Q: Which surface of the target does this minibinder cover?

A: A patch of strands and loops on a cupin type-1 domain-containing protein from Aspergillus, mixing aromatic, aliphatic and acidic side chains. Every structure and binding outcome here is computed, not measured.

Q: The target sequence is: MGVFTLLSFLSLSSSVLAAPSQNQNKHLAATAIVNTPDNKSSAFQCWQINTPFDAATLDGTAAGAMNLALADVSKVNYVVRPPHEEYELHNAPNAQIVVYLSGSINITVPTKPEQQSFILGGGHGLFFAMDTEGEGHYATYPSDEQTVGLMIPLKDGKAPEHVVLDDKPCGTTSSIV

The starting binder is: GFAGLSPDERKRAIKEQARIRRVLKAPLRKFRAIDEEDPGNPETERAIAELKQMIKEINQFGV

Computed backbone of the complex, before any changes:
């Protein structure tokens, strides 16, 4: 007299487990100028910001807009530079977001001079300047027009959480990926 | 800042800022070496902080 106990339950909410919610979320990617780990030099990175667009509802946001609370900041400086300026080696004065609205900037670093970061003002003109230590970077402003931008110190010098996609500038200075 | 300067005055001011930055970085390196060998000395820490603040003020109009 054999007792056969087959306990096979398959509670598959597999439709719930298979739902791909992550492929609907987009991330900001942006060029960053950072210090090398030894703080002696500057280097480029391409960042992907960990917080996806629409991670939190922003009150007053129009329907259909993608939105991101990117970072806490301490002030916003409006800066206008004459055409064709060429700056000597210097550091970011603060860990900061920089947004160019018009004009252009070309940035190079001494350790890898082949890695030029040309940033055209407009919808893709956001980058991070974090290299407050060490050797610094060069900047030139090659436009025939004034270059207009915002220099936005990060609160407590804290960049948003990110992963490093590449040890070079992003192909587009900033974009949605 | 550079407001109100002619183009030639701006070029000279940019070069002068770079010169001062280089002048300040030499003593900063020396005090950092002293701090590494004798950490916690408040005079060394104050000197480093003052030099860093001076360099930050020169960089204020950079990116």
């Amino acid at each position: 007299m054999g007792v056969f106990t087959l306990l096979s339950f398959l509670s598959l909410s597999s439709s719930v487990l298979a739902a791909p919610s992550q492929n609907q979320n987009k991330h900001l990617a942006a060029t960053a100028i950072v210090n090398t780990p030894d703080n002696k030099s500057s280097a480029f990175q391409c960042w992907q910001i960990n917080t996806p667009f629409d991670a939190a509802t922003l009150d007053g946001t129009a329907a259909g807009a993608m939105n991101l609370a990117l970072a806490d900041v301490s002030k916003v400086n409006y800066v206008v530079r004459p055409p064709h300026e060429e700056y000597e080696l210097h550091n970011a004065p603060n860990a900061q977001i920089v947004v160019y609205l018009s004009g252009s900037i070309n940035i190079t670093v001494p350790t890898k001079p082949e890695q030029q970061s040309f940033i055209l003002g407009g919808g893709h003109g956001l980058f991070f300047a974090m290299d407050t230590e060490g050797e610094g970077h060069y900047a030139t402003y090659p436009s025939d027009e004034q270059t207009v931008g915002l220099m936005i110190p990060l609160k407590d010098g804290k960049a948003p959480e990110h992963v490093v996609l590449d040890d070079k500038p992003c192909g587009t200075t900033s974009s949605i990926v | 800042g550079f407001a109100g300067l002619s183009p030639d005055e701006r070029k000279r001011a940019i070069k002068e800022q770079a010169r001062i930055r280089r002048v300040l970085k030499a003593p900063l390196r020396k005090f950092r070496a002293i701090d590494e060998e004798d950490p916690g000395n408040p005079e060394t820490e104050r000197a480093i902080a003052e030099l860093k603040q001076m360099i930050k003020e020169i960089n204020q109009f950079g990116v």

How do they meet?

A: The binder's first helix runs along target Pro82 to His90, and its second meets Asn91, Pro93 and Asn94. Its tail ends in Val63, among target Tyr100, Ile105 and Met151. Each variant builds on the best design so far and is compared with it.

Q: What does changing binder phenylalanine 61 to asparagine do?

A: Phe61 hydrogen-bonds to target Arg81 through its backbone. Predicted affinity is about the same, so the change is not kept. Asn61 makes the same bond, suggesting the ring adds little.

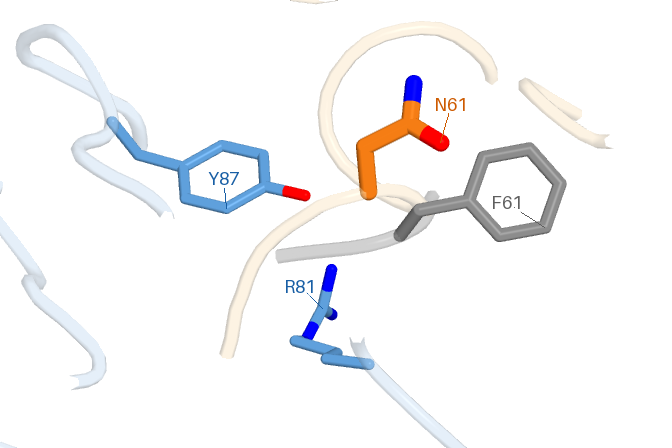
Phenylalanine 61 to asparagine near Arg81 and Tyr87, with the old side chain gray, the new one orange and target residues blue. In every panel, a dashed line is a polar contact in that particular model; only those that persist from model to model count as bonds in the text.

Q: And phenylalanine 61 to glycine?

A: Starting from that same backbone contact, the variant ranks better and becomes the best design so far. Gly61 still bonds to Arg81; its flexibility may help the tail settle.

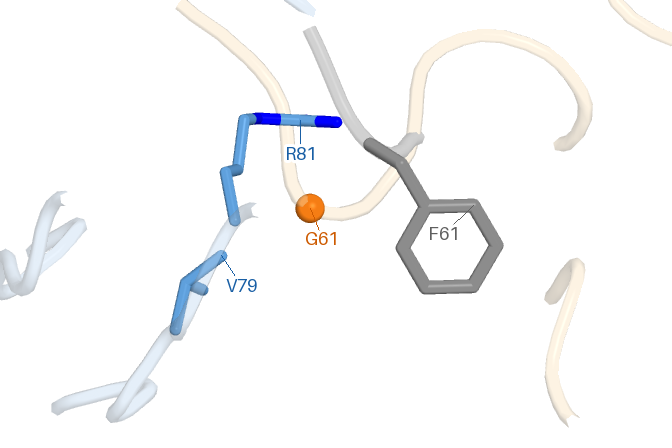
Phenylalanine 61 to glycine, beside target Val79 and Arg81.

Q: What about glycine 62 to methionine?

A: Gly62 offers a backbone hydrogen bond to target Gln96. Predicted affinity increases, and the change is kept. Met62 retains that bond and lies against target Tyr87 and His90. Covering those rings with a flexible, nonpolar chain probably outweighs some packing lost by binder Val63.

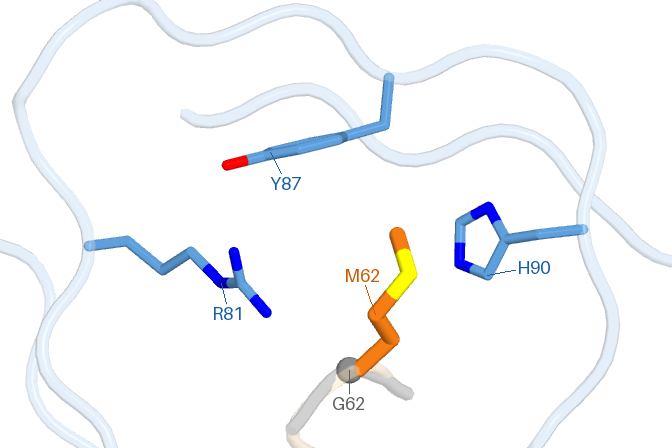
Glycine 62 to methionine, with target Arg81, Tyr87 and His90.

Q: How does arginine 21 to tyrosine fare?

A: Arg21, in the first helix, rests on target His90. The variant ranks far worse. Tyr21 adds hydrogen bonds to target Asn91 and Gly134, but binder Arg10 loses its bond to Tyr87, and binder Lys15 its salt bridge to Glu88. Those losses may contribute.

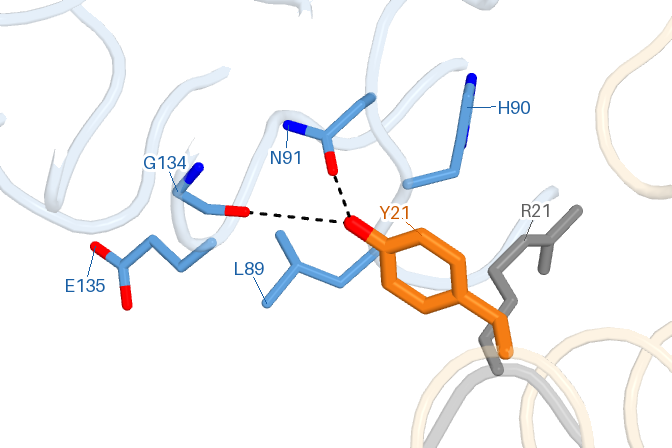
Arginine 21 to tyrosine, near target His90, Asn91 and Gly134.

Q: Valine 23 to lysine?

A: Val23 has no lasting contact with the target. Predicted affinity is essentially unchanged, and valine stays. The lysine finds no partner either.

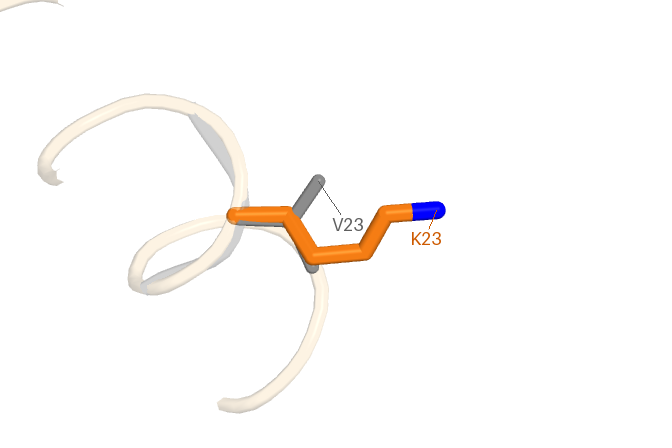
Valine 23 to lysine, with no target residue close enough to draw.

Q: Suppose phenylalanine 2 to methionine, arginine 10 to aspartate and valine 63 to glutamate come together?

A: Phe2 grazes target Tyr87, Arg10 forms a salt bridge with Glu85, and Val63 nestles against Tyr100, Ile105 and Phe127. Predicted affinity is far lower, with no reliable placement of the binder. An acid facing Glu85 or entering a nonpolar pocket could be costly, but neither is isolated.

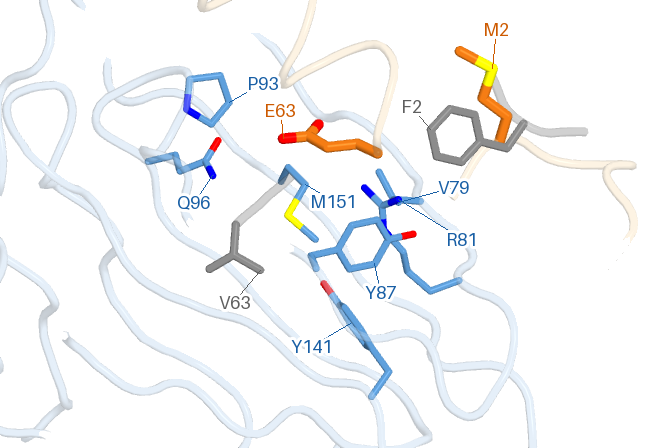
Valine 63 to glutamate and phenylalanine 2 to methionine, overlaid on the earlier pose near target Val79, Tyr87 and Met151.

Q: What happens with asparagine 59 to lysine?

A: Asn59, in the second helix, hydrogen-bonds to the backbone of target Asn91 and touches Pro93. The variant scores far below the best design so far, and its position is uncertain. A long, charged chain probably cannot replace the short amide against that loop.

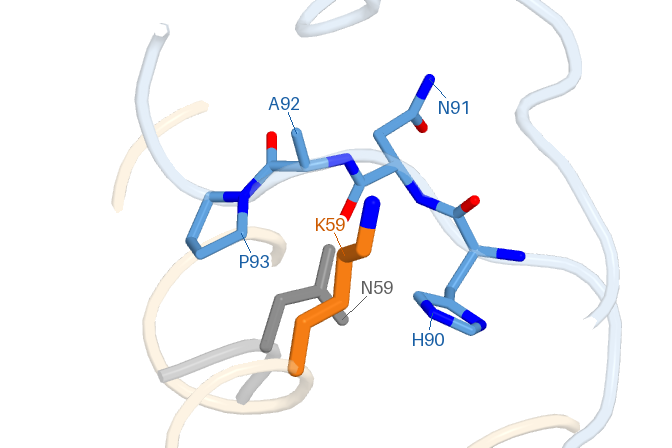
Asparagine 59 to lysine, overlaid on the earlier pose beside target Asn91 and Pro93.

Q: And glycine 1 to asparagine, glutamine 17 to histidine and arginine 21 to tyrosine?

A: Only Arg21 has a steady contact, with target His90. Predicted affinity is higher, and all three carry forward. Tyr21 lies on Leu89 and His90 and hydrogen-bonds to the backbones of Asn91, Gly134 and Glu135. Asn1 stays free, His17 brushes His90, and binder Phe2 now covers target Val80 to Pro82.

Tyrosine suits a site offering both packing and backbone partners, yet alone it ranked far worse. Its value seems to depend on one or both companion changes.

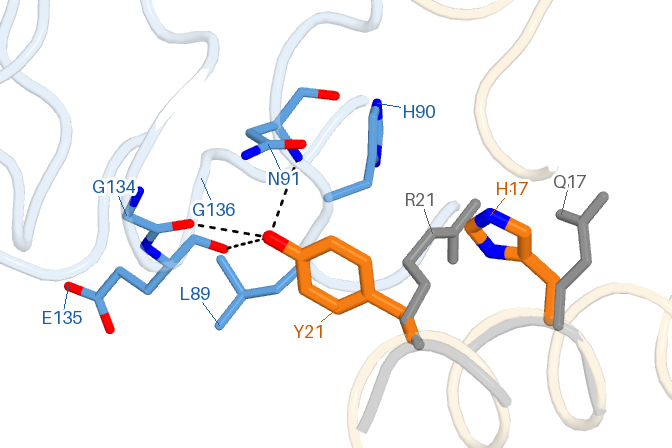
Arginine 21 to tyrosine and glutamine 17 to histidine, with target Leu89 to Asn91 and Gly134 to Gly136.

Q: What of arginine 10 to methionine, alanine 18 to lysine and glutamine 60 to tryptophan?

A: Arg10 touches target Pro82 and pairs with Glu85, Ala18 sits against Glu88, and Gln60 skims Pro93 and Asn94. This combination ranks worse. Met10 keeps only Pro82, Lys18 takes over the Glu85 salt bridge, and Trp60 reaches Asn77 and Val79. The rearranged interface may fit less well, though no single change can be blamed.

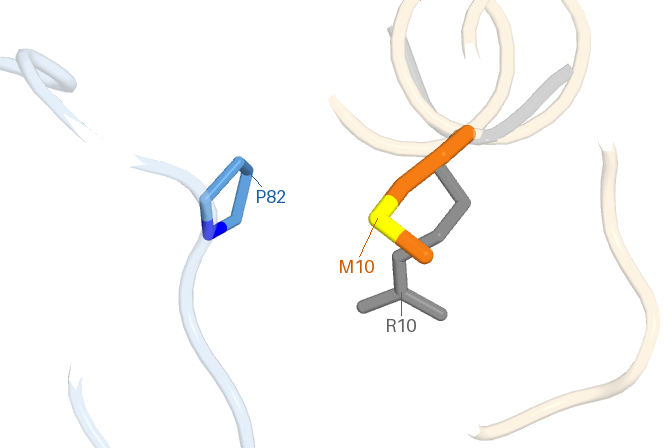
Arginine 10 to methionine near target Pro82, with the old binder overlaid on the new pose.

Q: Glycine 61 to threonine?

A: Gly61 has its backbone bond to target Arg81. Predicted affinity decreases, even though Thr61 keeps it, adds another to Arg81 and touches Val79. The contacts do not explain this; a branched residue may restrict the tail.

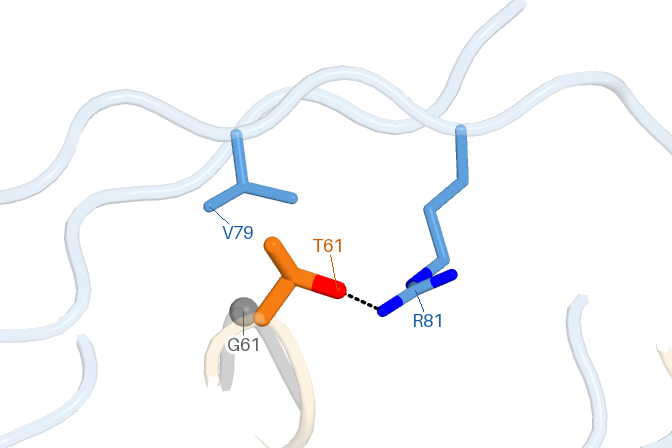
Glycine 61 to threonine, beside target Val79 and Arg81.

Q: How about lysine 25 to methionine?

A: Lys25 hydrogen-bonds to the backbone of target Gly134. The variant scores above the best design so far and replaces it. Met25 packs against Gly134, while binder Tyr21 gains contacts with Asn91. An uncharged chain may be easier to bury against this loop.

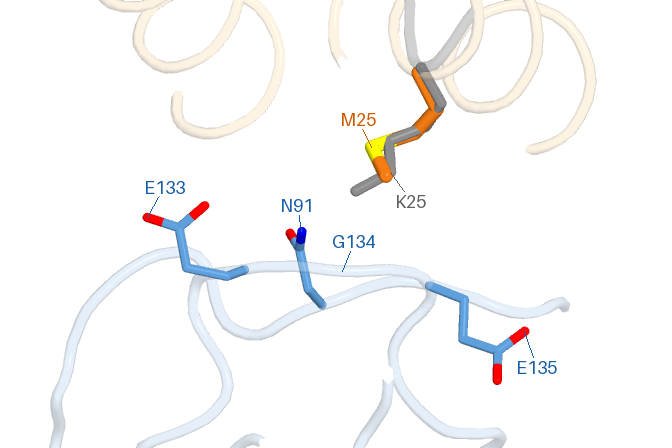
Lysine 25 to methionine, with target Asn91 and Glu133 to Glu135.

Q: What follows from phenylalanine 2 to serine, isoleucine 14 to arginine and valine 63 to lysine?

A: Phe2 covers target Val80 to Pro82, Ile14 meets Glu85 and Tyr87, and Val63 occupies its pocket. Predicted affinity is far lower, and no dependable pose emerges. Three nonpolar contacts turn polar at once, a plausible cause whose parts cannot be separated.

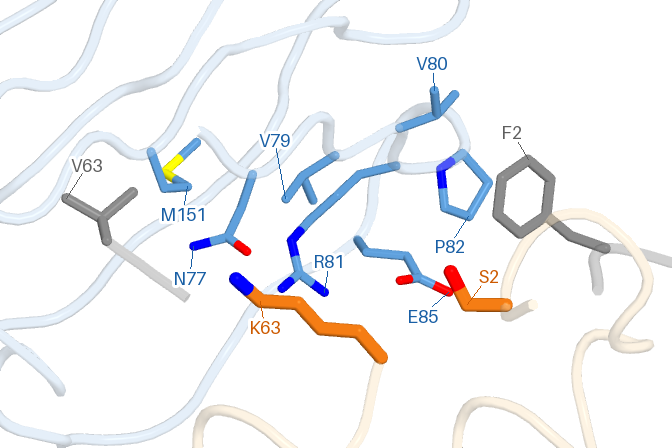
Valine 63 to lysine and phenylalanine 2 to serine, overlaid on the earlier pose near target Val79 to Pro82 and Met151.

Q: And asparagine 59 to glutamine?

A: Asn59 now bonds to both the backbone and side chain of target Asn91, beside Pro93. The variant ranks far worse. Gln59 loses the side-chain bond, and binder Tyr21 lets go of Leu89, Gly134 and Glu135. The extra length apparently disturbs the neighboring fit.

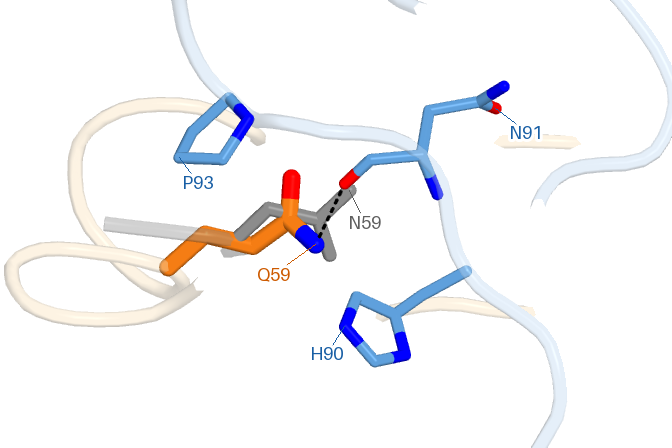
Asparagine 59 to glutamine, with target His90, Asn91 and Pro93.

Q: Isoleucine 55 to phenylalanine, asparagine 59 to glutamate and glycine 61 to aspartate?

A: Ile55 lightly touches target Asn91, Asn59 bonds to it, and Gly61 bonds to Arg81. Predicted affinity decreases sharply, leaving the pose uncertain. Losing Asn59 could suffice, since glutamate cannot donate its hydrogen bonds, but the other changes may contribute.

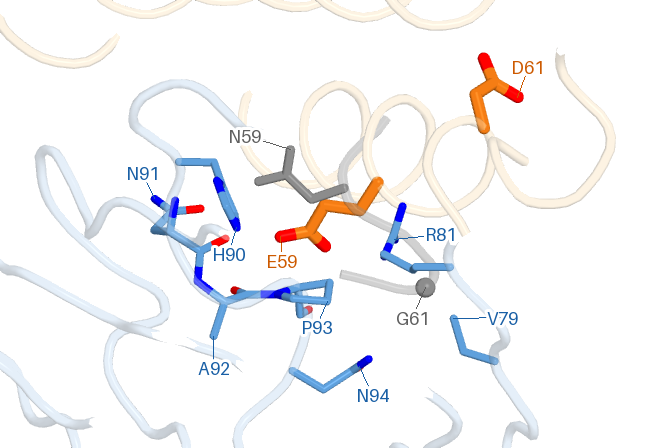
Asparagine 59 to glutamate and glycine 61 to aspartate, overlaid on the earlier pose near target Arg81, Asn91 and Pro93.

Q: What about tyrosine 21 to arginine, valine 23 to proline and methionine 62 to leucine?

A: Tyr21 links the target loops around His90 and Gly134, Val23 is free, and Met62 lies on Tyr87 and His90. The variant scores far below the best design so far. Leu62 keeps methionine's contacts, but Arg21 loses Asn91 and Gly134. Pro23, though away from the target, may also distort the helix.

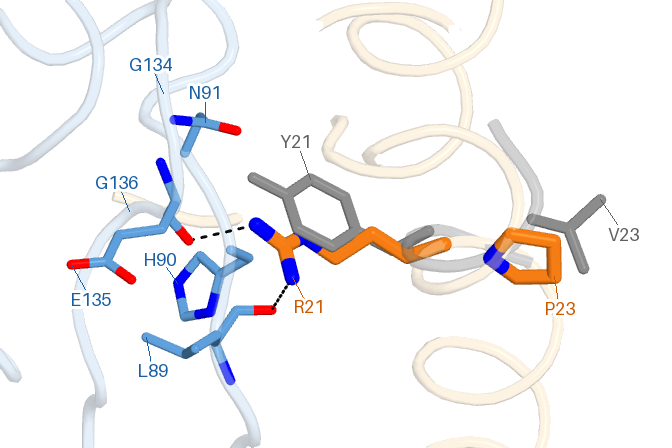
Tyrosine 21 to arginine and valine 23 to proline, near target His90, Asn91 and Gly134.

Q: Arginine 10 to glutamate?

A: Arg10 rests on target Pro82 and pairs with Glu85, despite the positive Arg81 nearby. Predicted affinity is far lower. Glu10 retains only Pro82, and binder Ile14 and Ala18 lose their hold on Tyr87 and Glu88. The lost salt bridge, perhaps with repulsion from Glu85, likely shifts the helix.

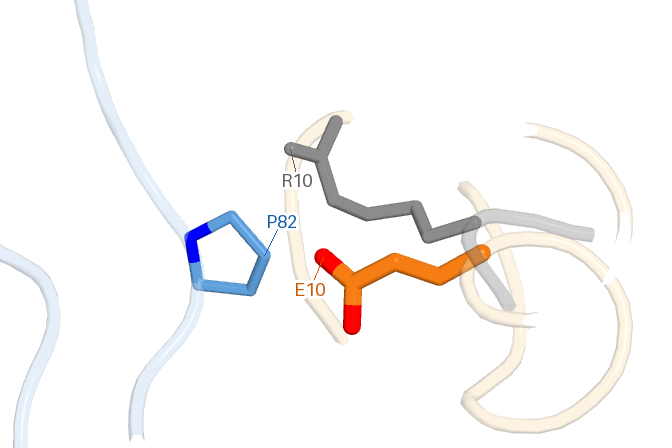
Arginine 10 to glutamate near target Pro82, with the old binder overlaid on the new pose.

Q: And asparagine 59 to proline?

A: This replaces the residue holding target Asn91 and Pro93. It ranks far worse, and the binder cannot be placed with confidence. Proline donates no hydrogen bonds and may deform the helix.

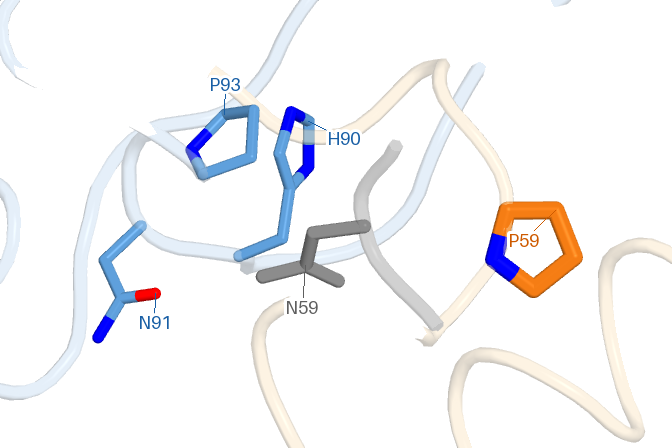
Asparagine 59 to proline, overlaid on the earlier pose beside target His90, Asn91 and Pro93.

Q: How do histidine 17 to glutamine, tyrosine 21 to arginine and methionine 62 to leucine fare?

A: His17 brushes target His90, Tyr21 spans the two loops, and Met62 covers Tyr87 and His90. Predicted affinity is lower. Gln17 makes no steady contact, Arg21 holds only Leu89 and His90, and binder Phe2 leaves Val80 to Pro82. Leu62 preserves its predecessor's contacts, so undoing the pair at 17 and 21 is the likelier, though unproven, cause.

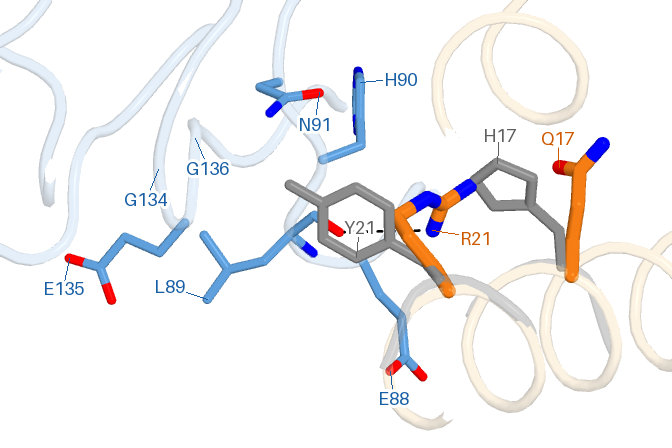
Tyrosine 21 to arginine and histidine 17 to glutamine, near target His90, Asn91 and Gly134.

Q: Which design is best overall?

A: The one carrying Asn1, His17, Tyr21, Met25, Gly61 and Met62. It ranks far better than the start, with a confidently predicted interface.

Its sequence is: NFAGLSPDERKRAIKEHARIYRVLMAPLRKFRAIDEEDPGNPETERAIAELKQMIKEINQGMV

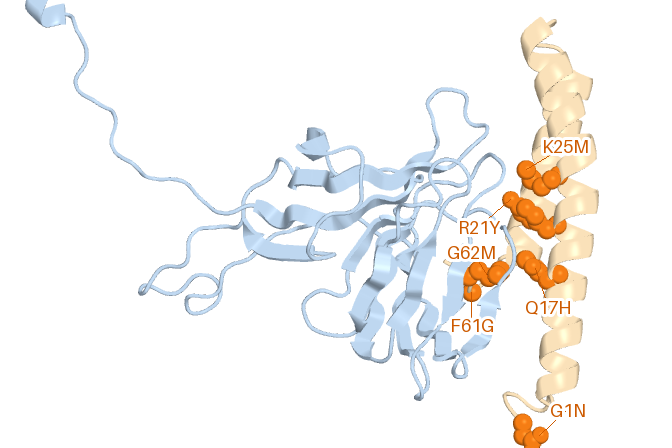
The final complex, with the target pale blue, the binder pale orange and side chains that differ from the start as orange spheres.

Q: What does this target want from a binder?

A: The predictions favor a short amide, Asn59, against target Asn91, and a positive Arg10 paired with Glu85. In the tail they favor a flexible Gly61, a nonpolar Met62 over Tyr87 and His90, and apparently Val63 in its hydrophobic pocket. Along the first helix they favor Met25 against Gly134 and Tyr21 between the target's loops, the latter only alongside Asn1 and His17. Binder Phe2 and Ile14 add packing, while Arg32 and Lys52 pair with target Glu133, though none is tested alone.

They disfavor longer residues or proline at 59, an acid at 10, threonine at 61 and, less certainly, charge at 63. Extra contacts alone do not ensure higher predicted affinity: a side chain also has to suit its neighbors.